Substitutions in a nanobody against a lamin tail domain-containing protein

The target was the lamin tail domain-containing protein from Luteolibacter yonseiensis: MKMLSLALAAFAAATVASNAQVRVTEYSHKGLFGEYFEVAYLGATGTTQDLTGWKFNDNSGTASTGIALPAVILNPNQTVIVTEISAGLFEQAWYGERGVSAPASLVDYVENNQRNLGKTDEIRIFNAGGTQVDTVSITSALDTEDAPAVLNAARTSFVFASTVAGQFKAGAPAGNGPTGSPGIVAP

The starting nanobody, numbered sequentially along its chain, was: QVQLVESGGGLVQAGGSLRLSCAASGLTLSKSYLGWFRQAPGKEREFVAAIKTDGGTYYADSVKGRFTISRDNSKNTQYLQMNSLKPEDTAVYYCAAKDLALSDDDKPSLYWGQGTQVTVSS

Predicted starting complex, target first:
């Protein structure tokens, strides 16, 4: 079934079905722990996605100038984290301070000290063939200090993680840090 | 060039106090998300305290109630007041600043100091 619709009421989103199943599912632009974003495989149960040769870049870059994502195979809802800080510090802040281990769905990290996403930027994901398969535009509406954003269940837009169930705070269990769910695809 | 320079570390007996300072040049602390981290020998660096641009503060559970982060924008300096110190607080302490006013995508926005040693003797 092919559906092409125009949402005339400005609120019924007209969506173009996307075949891209590797998506940015979470990002934090203005966090104390540096910026990070989460890339997840959202394909069907029983399928996998090999990220070998996949890259990311900002709005000024292309696949040829991109930075490699980890060369791992993802099962559905498994993730990798691109982080401005070390993987160890990220894990301490998001999991260790809460007294838990990193989730099994978090497969690997890239430590990114080369591509600062700036105040208004894009996160671009390229497959192994150099095709841009996902793009996240960081808007001023979600450009808030210490406020991670997650991809909604419909996979059409980002919302503040604090408005979605199943999130947690970095740092102490009492919820003193930013709210997000790095390593876990939000529901 | 951005520089963050910590001072105020040293040797102190358990139960004592120290005040760490972090003076910034090349960036404006009033437009930065500020923090302190620490690293004990053989361990990963860990979060200690943070202060947002609006004044909201966060603390790791291990220091809450004993440590206070603050800043003096007129001196472009942030502080960590450490009271009731324990041997477990022994570490190199690093200040950090995330520049929230930076518009240049090709420059880092997270800066670290070189660290200052705090040693708490039993």
């Amino acid at each position: 079934m092919k559906m092409l619709s125009l949402a005339l009421a400005a609120f019924a989103a007209a969506t173009v079905a996307s075949n891209a199943q590797v998506r940015v599912t979470e990002y934090s632009h203005k966090g104390l722990f540096g910026e990070y974003f989460e890339v997840a495989y959202l394909g069907a149960t029983g399928t996998t996605q090999d990220l070998t040769g996949w890259k990311f870049n900002d709005n000024s870059g292309t696949a040829s100038t991109g930075i490699a994502l980890p060369a791992v195979i993802l099962n559905p809802n498994q993730t990798v984290i691109v982080t401005e800080i070390s993987a160890g510090l990220f894990e301490q802040a998001w999991y260790g301070e809460r007294g838990v281990s990193a989730p099994a769905s978090l497969v690997d990290y890239v430590e990114n000290n080369q591509r600062n996403l700036g105040k208004t930027d894009e996160i671009r994901i390229f497959n192994a063939g150099g095709t841009q398969v996902d793009t996240v535009s960081i808007t001023s509406a979600l450009d808030t200090e210490d406020a991670p954003a997650v991809l909604n269940a419909a996979r059409t837009s980002f919302v503040f993680a604090s408005t979605v169930a199943g999130q947690f705070k970095a740092g102490a269990p009492a919820g003193n840090g930013p709210t997000g769910s790095p390593g876990i695809v939000a529901p | 060039q951005v520089q963050l320079v910590e001072s105020g570390g040293g040797l102190v007996q358990a139960g004592g106090s120290l005040r760490l300072s972090c003076a910034a040049s090349g960036l404006t602390l009033s437009k930065s998300y500020l923090g302190w981290f620490r690293q004990a020998p053989g361990k990963e660096r860990e979060f200690v305290a943070a202060i947002k641009t609006d004044g909201g503060t966060y603390y790791a559970d291990s220091v809450k109630g004993r440590f206070t982060i603050s800043r003096d924008n007129s001196k472009n300096t942030q502080y960590l007041q450490m009271n009731s110190l324990k041997p477990e607080d022994t570490a190199v302490y690093y200040c950090a600043a995330k520049d929230l006013a930076l518009s240049d995508d090709d420059k880092p926005s997270l800066y670290w100091g070189q660290g200052t040693q705090v040693t708490v003797s039993s």

All structures and binding effects described here were predicted by computation, not measured.

The first step, A50->D with Y58->S in CDR2, left predicted binding about the same. D50 packed against the target's L32 but brought a negative charge close to its D146. At position 58, the tyrosine had lain against target N176 and G177, whereas the serine met P173. Neither substitution was kept.

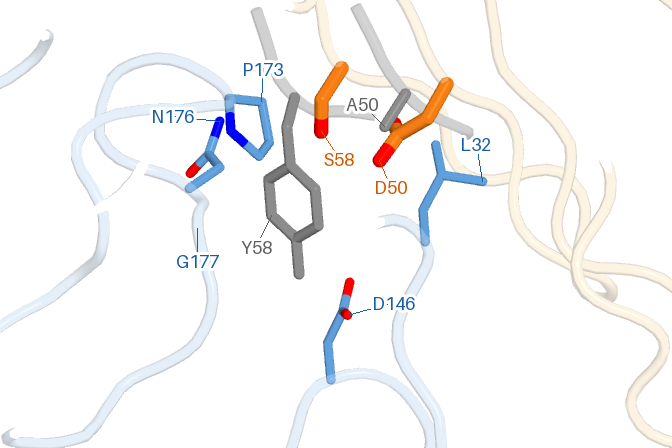
Y58->S and A50->D near target L32, D146, P173, N176 and G177, with old side chains gray, new ones orange and target residues blue. Here and below, any dashes link polar atoms that lie close in one sampled model; a bond that most other predictions lack is treated as absent in the text.

Combining L34->P in CDR1 with L100->I in CDR3 also gave no predicted gain or loss. Position 34 had only grazed target L32, so it had little contact to lose. Isoleucine at 100 loosened the packing that leucine had made on target K30 and E145, while the binder's L102 picked up target N116. The starting design remained the best so far.

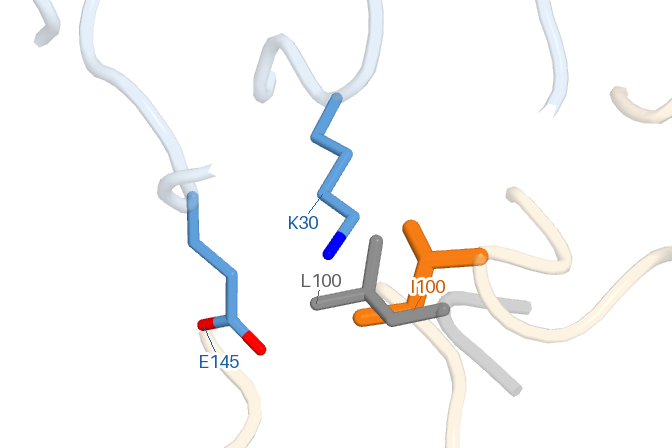
L100->I beside target K30 and E145.

D105->T in CDR3 was computed to be neutral and was set aside. It removed a negative charge near target D58, but the threonine found no lasting partner. Relieving that repulsion may have been worth little, or may have been offset by contacts lost elsewhere, including the hydrogen bond from binder Y33 to target D146.

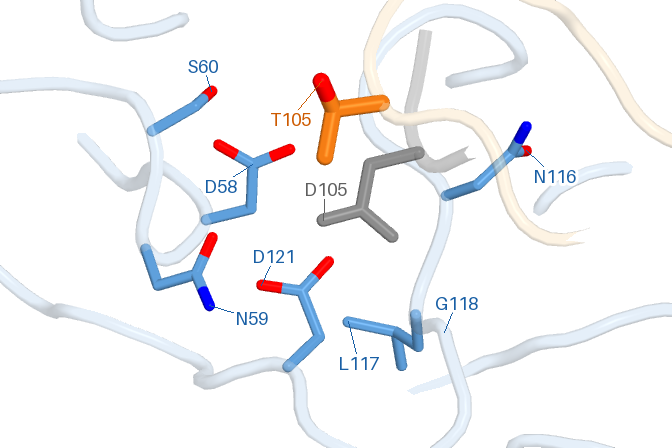
D105->T with target D58, N59, S60, N116 and D121.

With L34->E in CDR1 and S103->E in CDR3, predicted stability again held level. Before and after, position 34 only brushed target L32 and position 103 only brushed target K119. E103 formed no salt bridge with that lysine, and the pair was dropped.

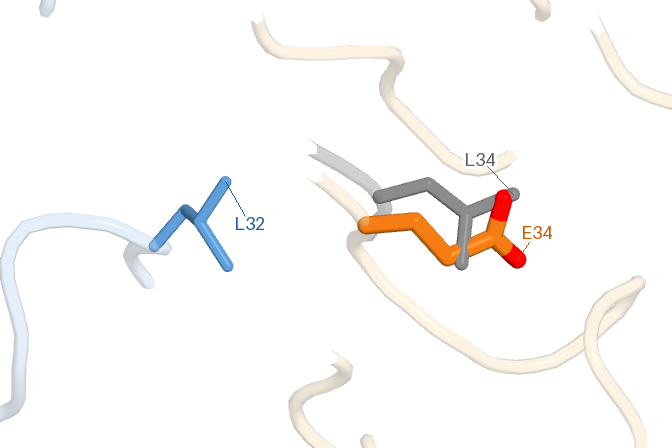
L34->E next to target L32.

Y58->L in CDR2 together with L102->W in CDR3 was predicted to stabilize the complex, giving a new best design so far. The leucine kept contact with target G177 and traded N176 for L32 and F33, a hydrophobic patch well suited to an aliphatic side chain. The tryptophan packed on target K119, which L102 had scarcely reached. Binder K52 also gained a hydrogen bond to the backbone of target N176. Either substitution, or both, could have supplied the gain.

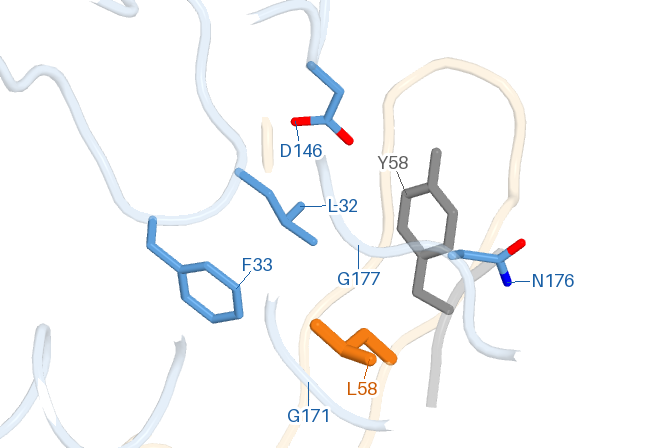
Y58->L among target L32, F33, N176 and G177.

On that background, L100->S in CDR3 produced a large predicted loss and was rejected. The leucine had rested on target K30 and E145, while the serine made no steady contact. Long charged side chains offer nonpolar stems to pack against, and serine was probably too small and polar to use them.

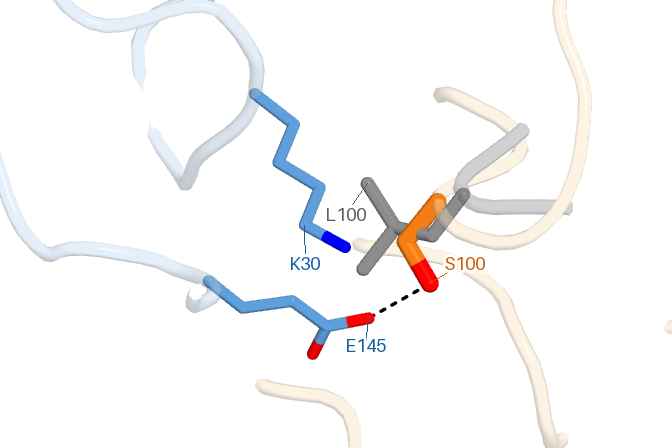
L100->S with target K30 and E145.

K52->N in CDR2 with K98->T in CDR3 was computed to be strongly unfavorable and was not kept. K52 had formed a salt bridge with target D146 alongside its bond to N176, and K98 had bridged to target E35 and E84. Without the lysines, no binding arrangement could be modelled reliably. Losing positive charges that faced acidic patches was a likely cause, though the step did not separate them.

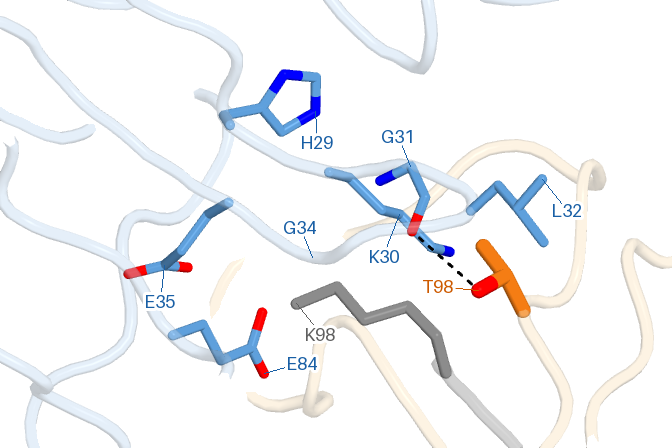
K98->T near target K30, G31, E35 and E84.

The pairing of Y33->K in CDR1 and L58->F in CDR2 was predicted to destabilize the complex. Y33 had packed on target G31, L32, E145 and D146 and hydrogen-bonded to the acidic pair. Lysine made salt bridges with that pair, but F58 lost contact with target F33, and binder K52 let go of target N176. New salt bridges were not enough to carry this combination forward.

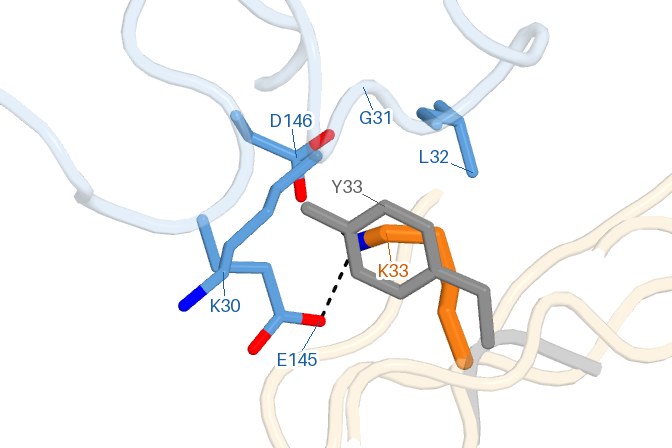
Y33->K beside target G31, L32, E145 and D146.

A large predicted loss followed D104->G and L110->D, both in CDR3, and both were discarded. D104 had made little contact and glycine made no steady one. L110 had packed on target E84 and bonded to it through the backbone, whereas aspartate set like charges side by side. The binder shifted, and although its K107 reached E84, its K98 lost the bridge to target E35. Repulsion was a plausible cause, but the glycine may also have loosened the loop.

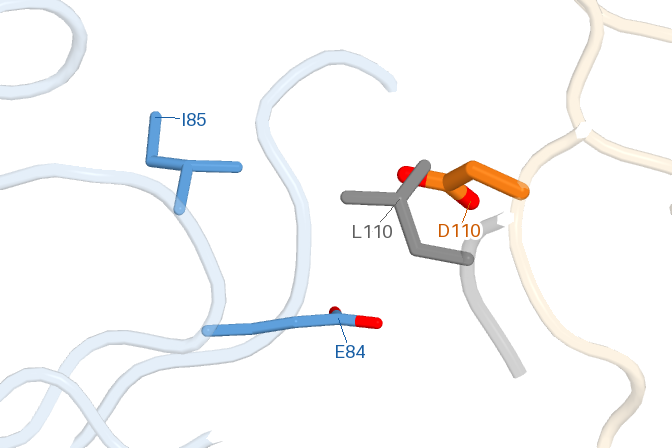
L110->D next to target E84 and I85.

G56->T in CDR2 with K98->Q in CDR3 was computed to be unfavorable, so the best design so far stood. Position 56 gave up only a faint contact with target N176. Glutamine at 98 stayed near target E35 and E84 but, being neutral, could not keep the salt bridges. This again suggested a need for positive charge there, without isolating it.

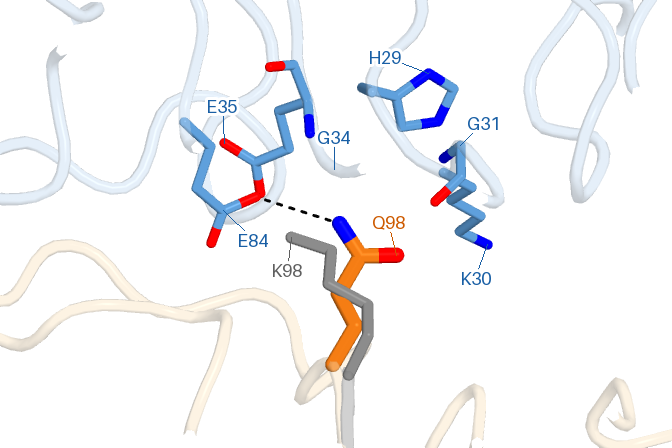
K98->Q near target K30, G31, E35 and E84.

K52->T alone, in CDR2, was predicted to destabilize the complex severely and was rejected. No dependable model of the complex emerged. A short, neutral threonine presumably could not replace the lysine's salt bridge to target D146 or its reach to the N176 backbone. Here the loss could be assigned to position 52 itself.

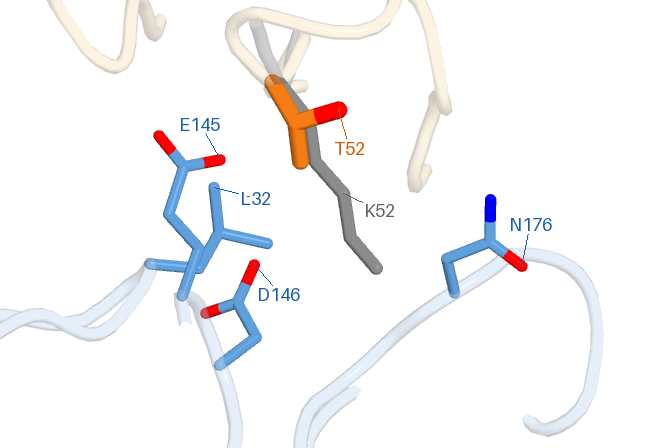
K52->T with target L32, E145, D146 and N176.

Y33->S in CDR1 and L110->K in CDR3 together gave a predicted loss and were not retained. Serine kept target L32 and a hydrogen bond to E145, but gave up the ring's contacts with G31 and D146. K110 packed on target E84 and I85 and bonded to the L32 backbone, yet formed no salt bridge with E84. The reduced packing at 33 may have outweighed anything the lysine added.

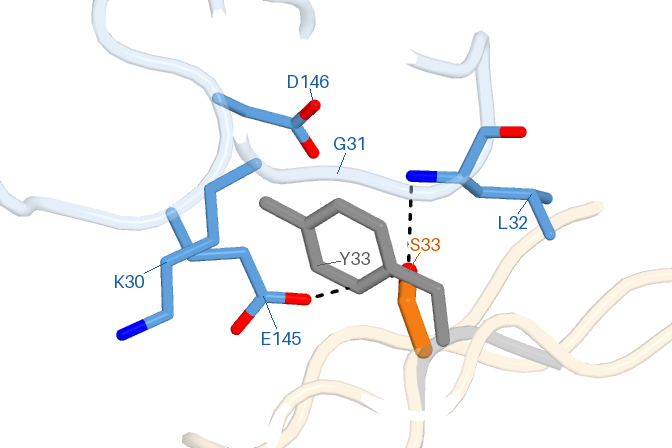
Y33->S beside target G31, L32, E145 and D146.

The CDR3 substitutions S109->V and L110->I were computed to be unfavorable as a pair and were dropped. Valine replaced the serine's hydrogen bond to target E84 with packing on E84 and N116, while isoleucine preserved the leucine's contacts. A nonpolar group against a carboxylate may have been costly, as may adjacent beta-branched residues in the loop.

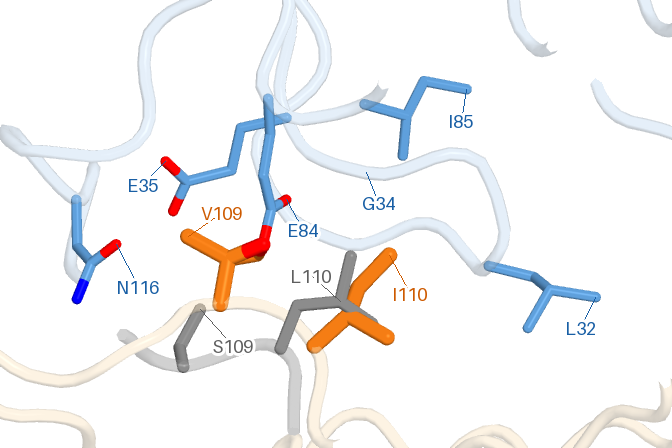
L110->I and S109->V near target E84, I85 and N116.

Y33->H in CDR1 was predicted to stabilize the complex and was carried into the best design so far. Histidine kept the packing on target L32 and hydrogen-bonded to the K30 backbone, while giving up the tyrosine's bonds to E145 and D146. A compact, polar ring may have fitted this target loop better, but the contacts alone did not explain the gain.

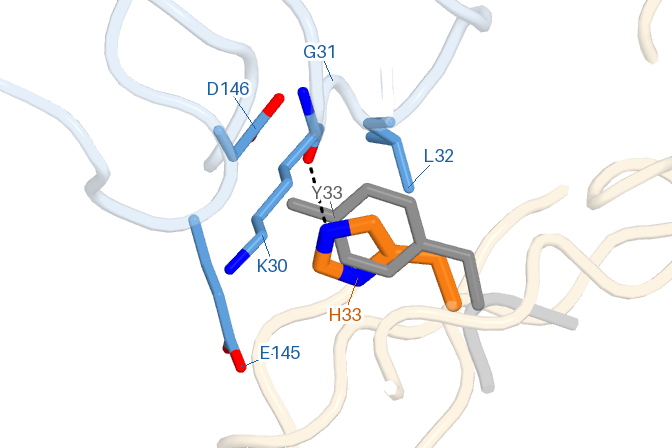
Y33->H among target K30, G31, L32, E145 and D146.

Predicted binding was essentially unchanged by T53->S in CDR2 with S103->G in CDR3, and neither was adopted. Serine preserved the threonine's hydrogen bond to target E145, suggesting that the methyl group was dispensable. Position 103 had no steady partner in either form.

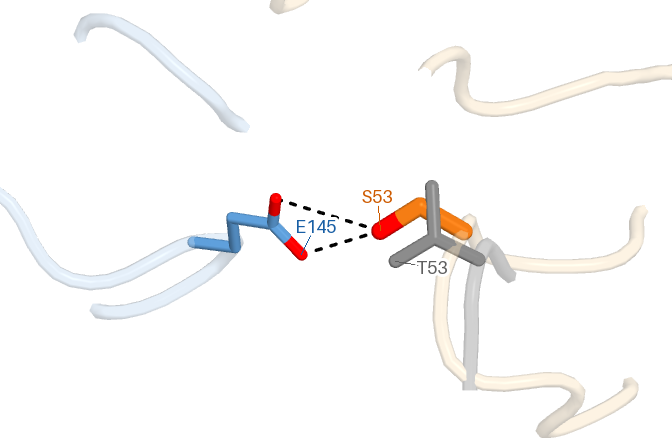
T53->S next to target E145.

P108->R in CDR3 brought a large predicted loss and was discarded. The proline had only grazed target N116, yet with arginine the binder could not be placed with confidence. Lost contacts could hardly account for that, so the proline may have been holding the loop in shape, or the arginine may have been hard to accommodate.

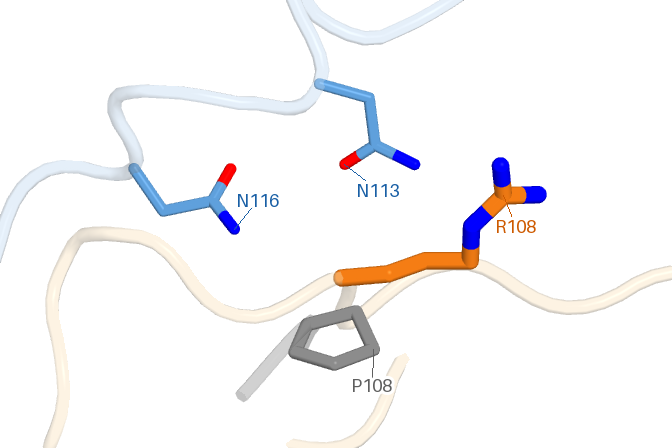
P108->R near target N113 and N116.

L100->Y with S109->R, both in CDR3, was computed to be favorable and became the best design so far. Tyrosine retained the packing on target K30 and, in place of the leucine's contact with E145, hydrogen-bonded to the G31 backbone. Binder H33 moved its backbone bonding from target K30 to G31 and L32. Arginine lost the serine's bond to target E84 and made only light contacts. The new bonds pointed toward position 100, although the substitutions were not tested separately.

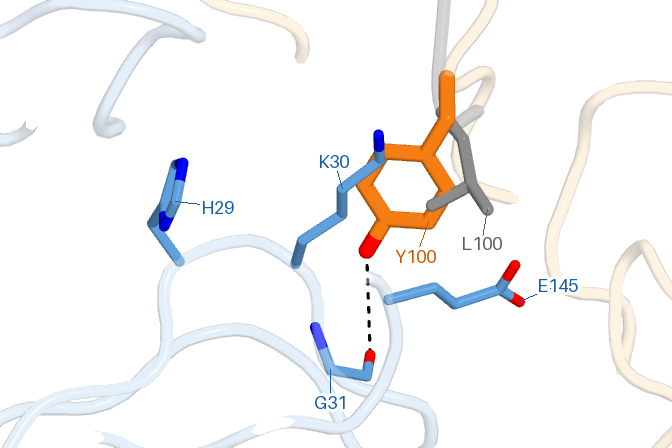
L100->Y with target H29, K30, G31 and E145.

H33->E in CDR1 with P108->Y in CDR3 was predicted to destabilize the complex and was not kept. Glutamate lost the histidine's hydrogen bonds to target G31 and E145 and placed a negative charge beside E145 and D146. Y108 went well beyond the proline's light contacts, packing on target H29, K30, G118 and K119 and bonding to L117 and D143. A bulky residue could therefore fit at 108, and repulsion at 33 seemed the likelier liability.

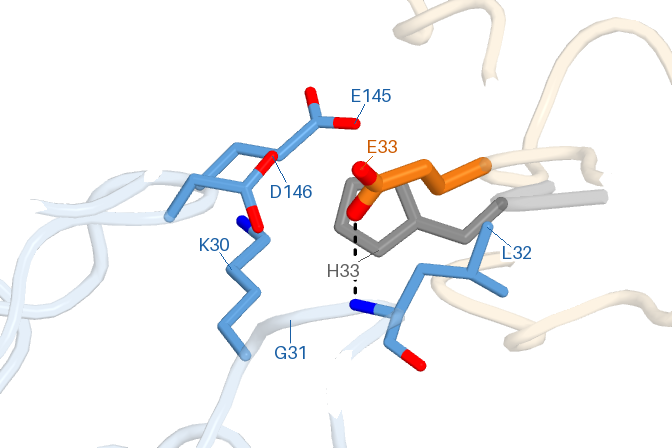
H33->E beside target G31, L32, E145 and D146.

The best design overall carried Y33->H, Y58->L, L100->Y, L102->W and S109->R. It showed a large predicted gain over the start, with a confidently modelled interface, and its sequence was: QVQLVESGGGLVQAGGSLRLSCAASGLTLSKSHLGWFRQAPGKEREFVAAIKTDGGTLYADSVKGRFTISRDNSKNTQYLQMNSLKPEDTAVYYCAAKDYAWSDDDKPRLYWGQGTQVTVSS

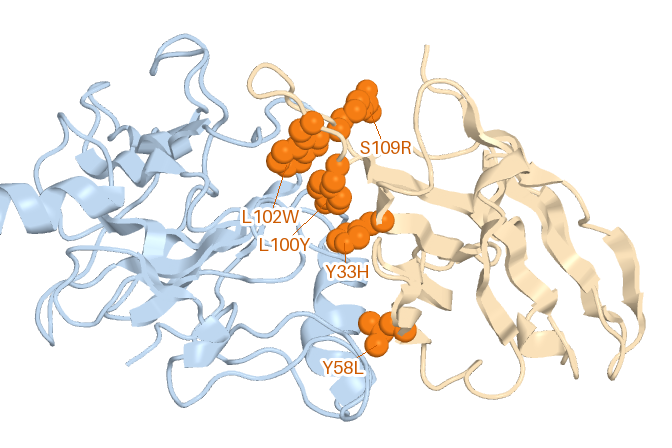
The whole final complex, with the target pale blue, the binder pale orange and the side chains that differ from the start as orange spheres.

The predictions favored a binder that met the target's acidic patches with lysines: K52 at D146, K98 at E35 and E84, and, in the final model, K107 at D58 and D121. The evidence was firmest for K52, while K107 was never varied. Along the target's K30 to L32 loop, they favored rings that could both pack and hydrogen-bond to backbone, histidine at 33 and tyrosine at 100. Nonpolar packing came from binder L58 and framework F47 at target F33, W102 at H29, G118 and K119, L110 at E84, and framework F37 and W112 at L89. A hydroxyl at binder position 53 suited target E145.

The predictions argued against removing the lysine at 52, shrinking 100 to serine or putting arginine at 108. Less directly, since these came in pairs, they disfavored neutralizing 98 and placing acidic side chains at 33 or 110, next to the target's own carboxylates. The substitutions tried at binder positions 34, 103 and 105, on the edge of the interface, made little computed difference.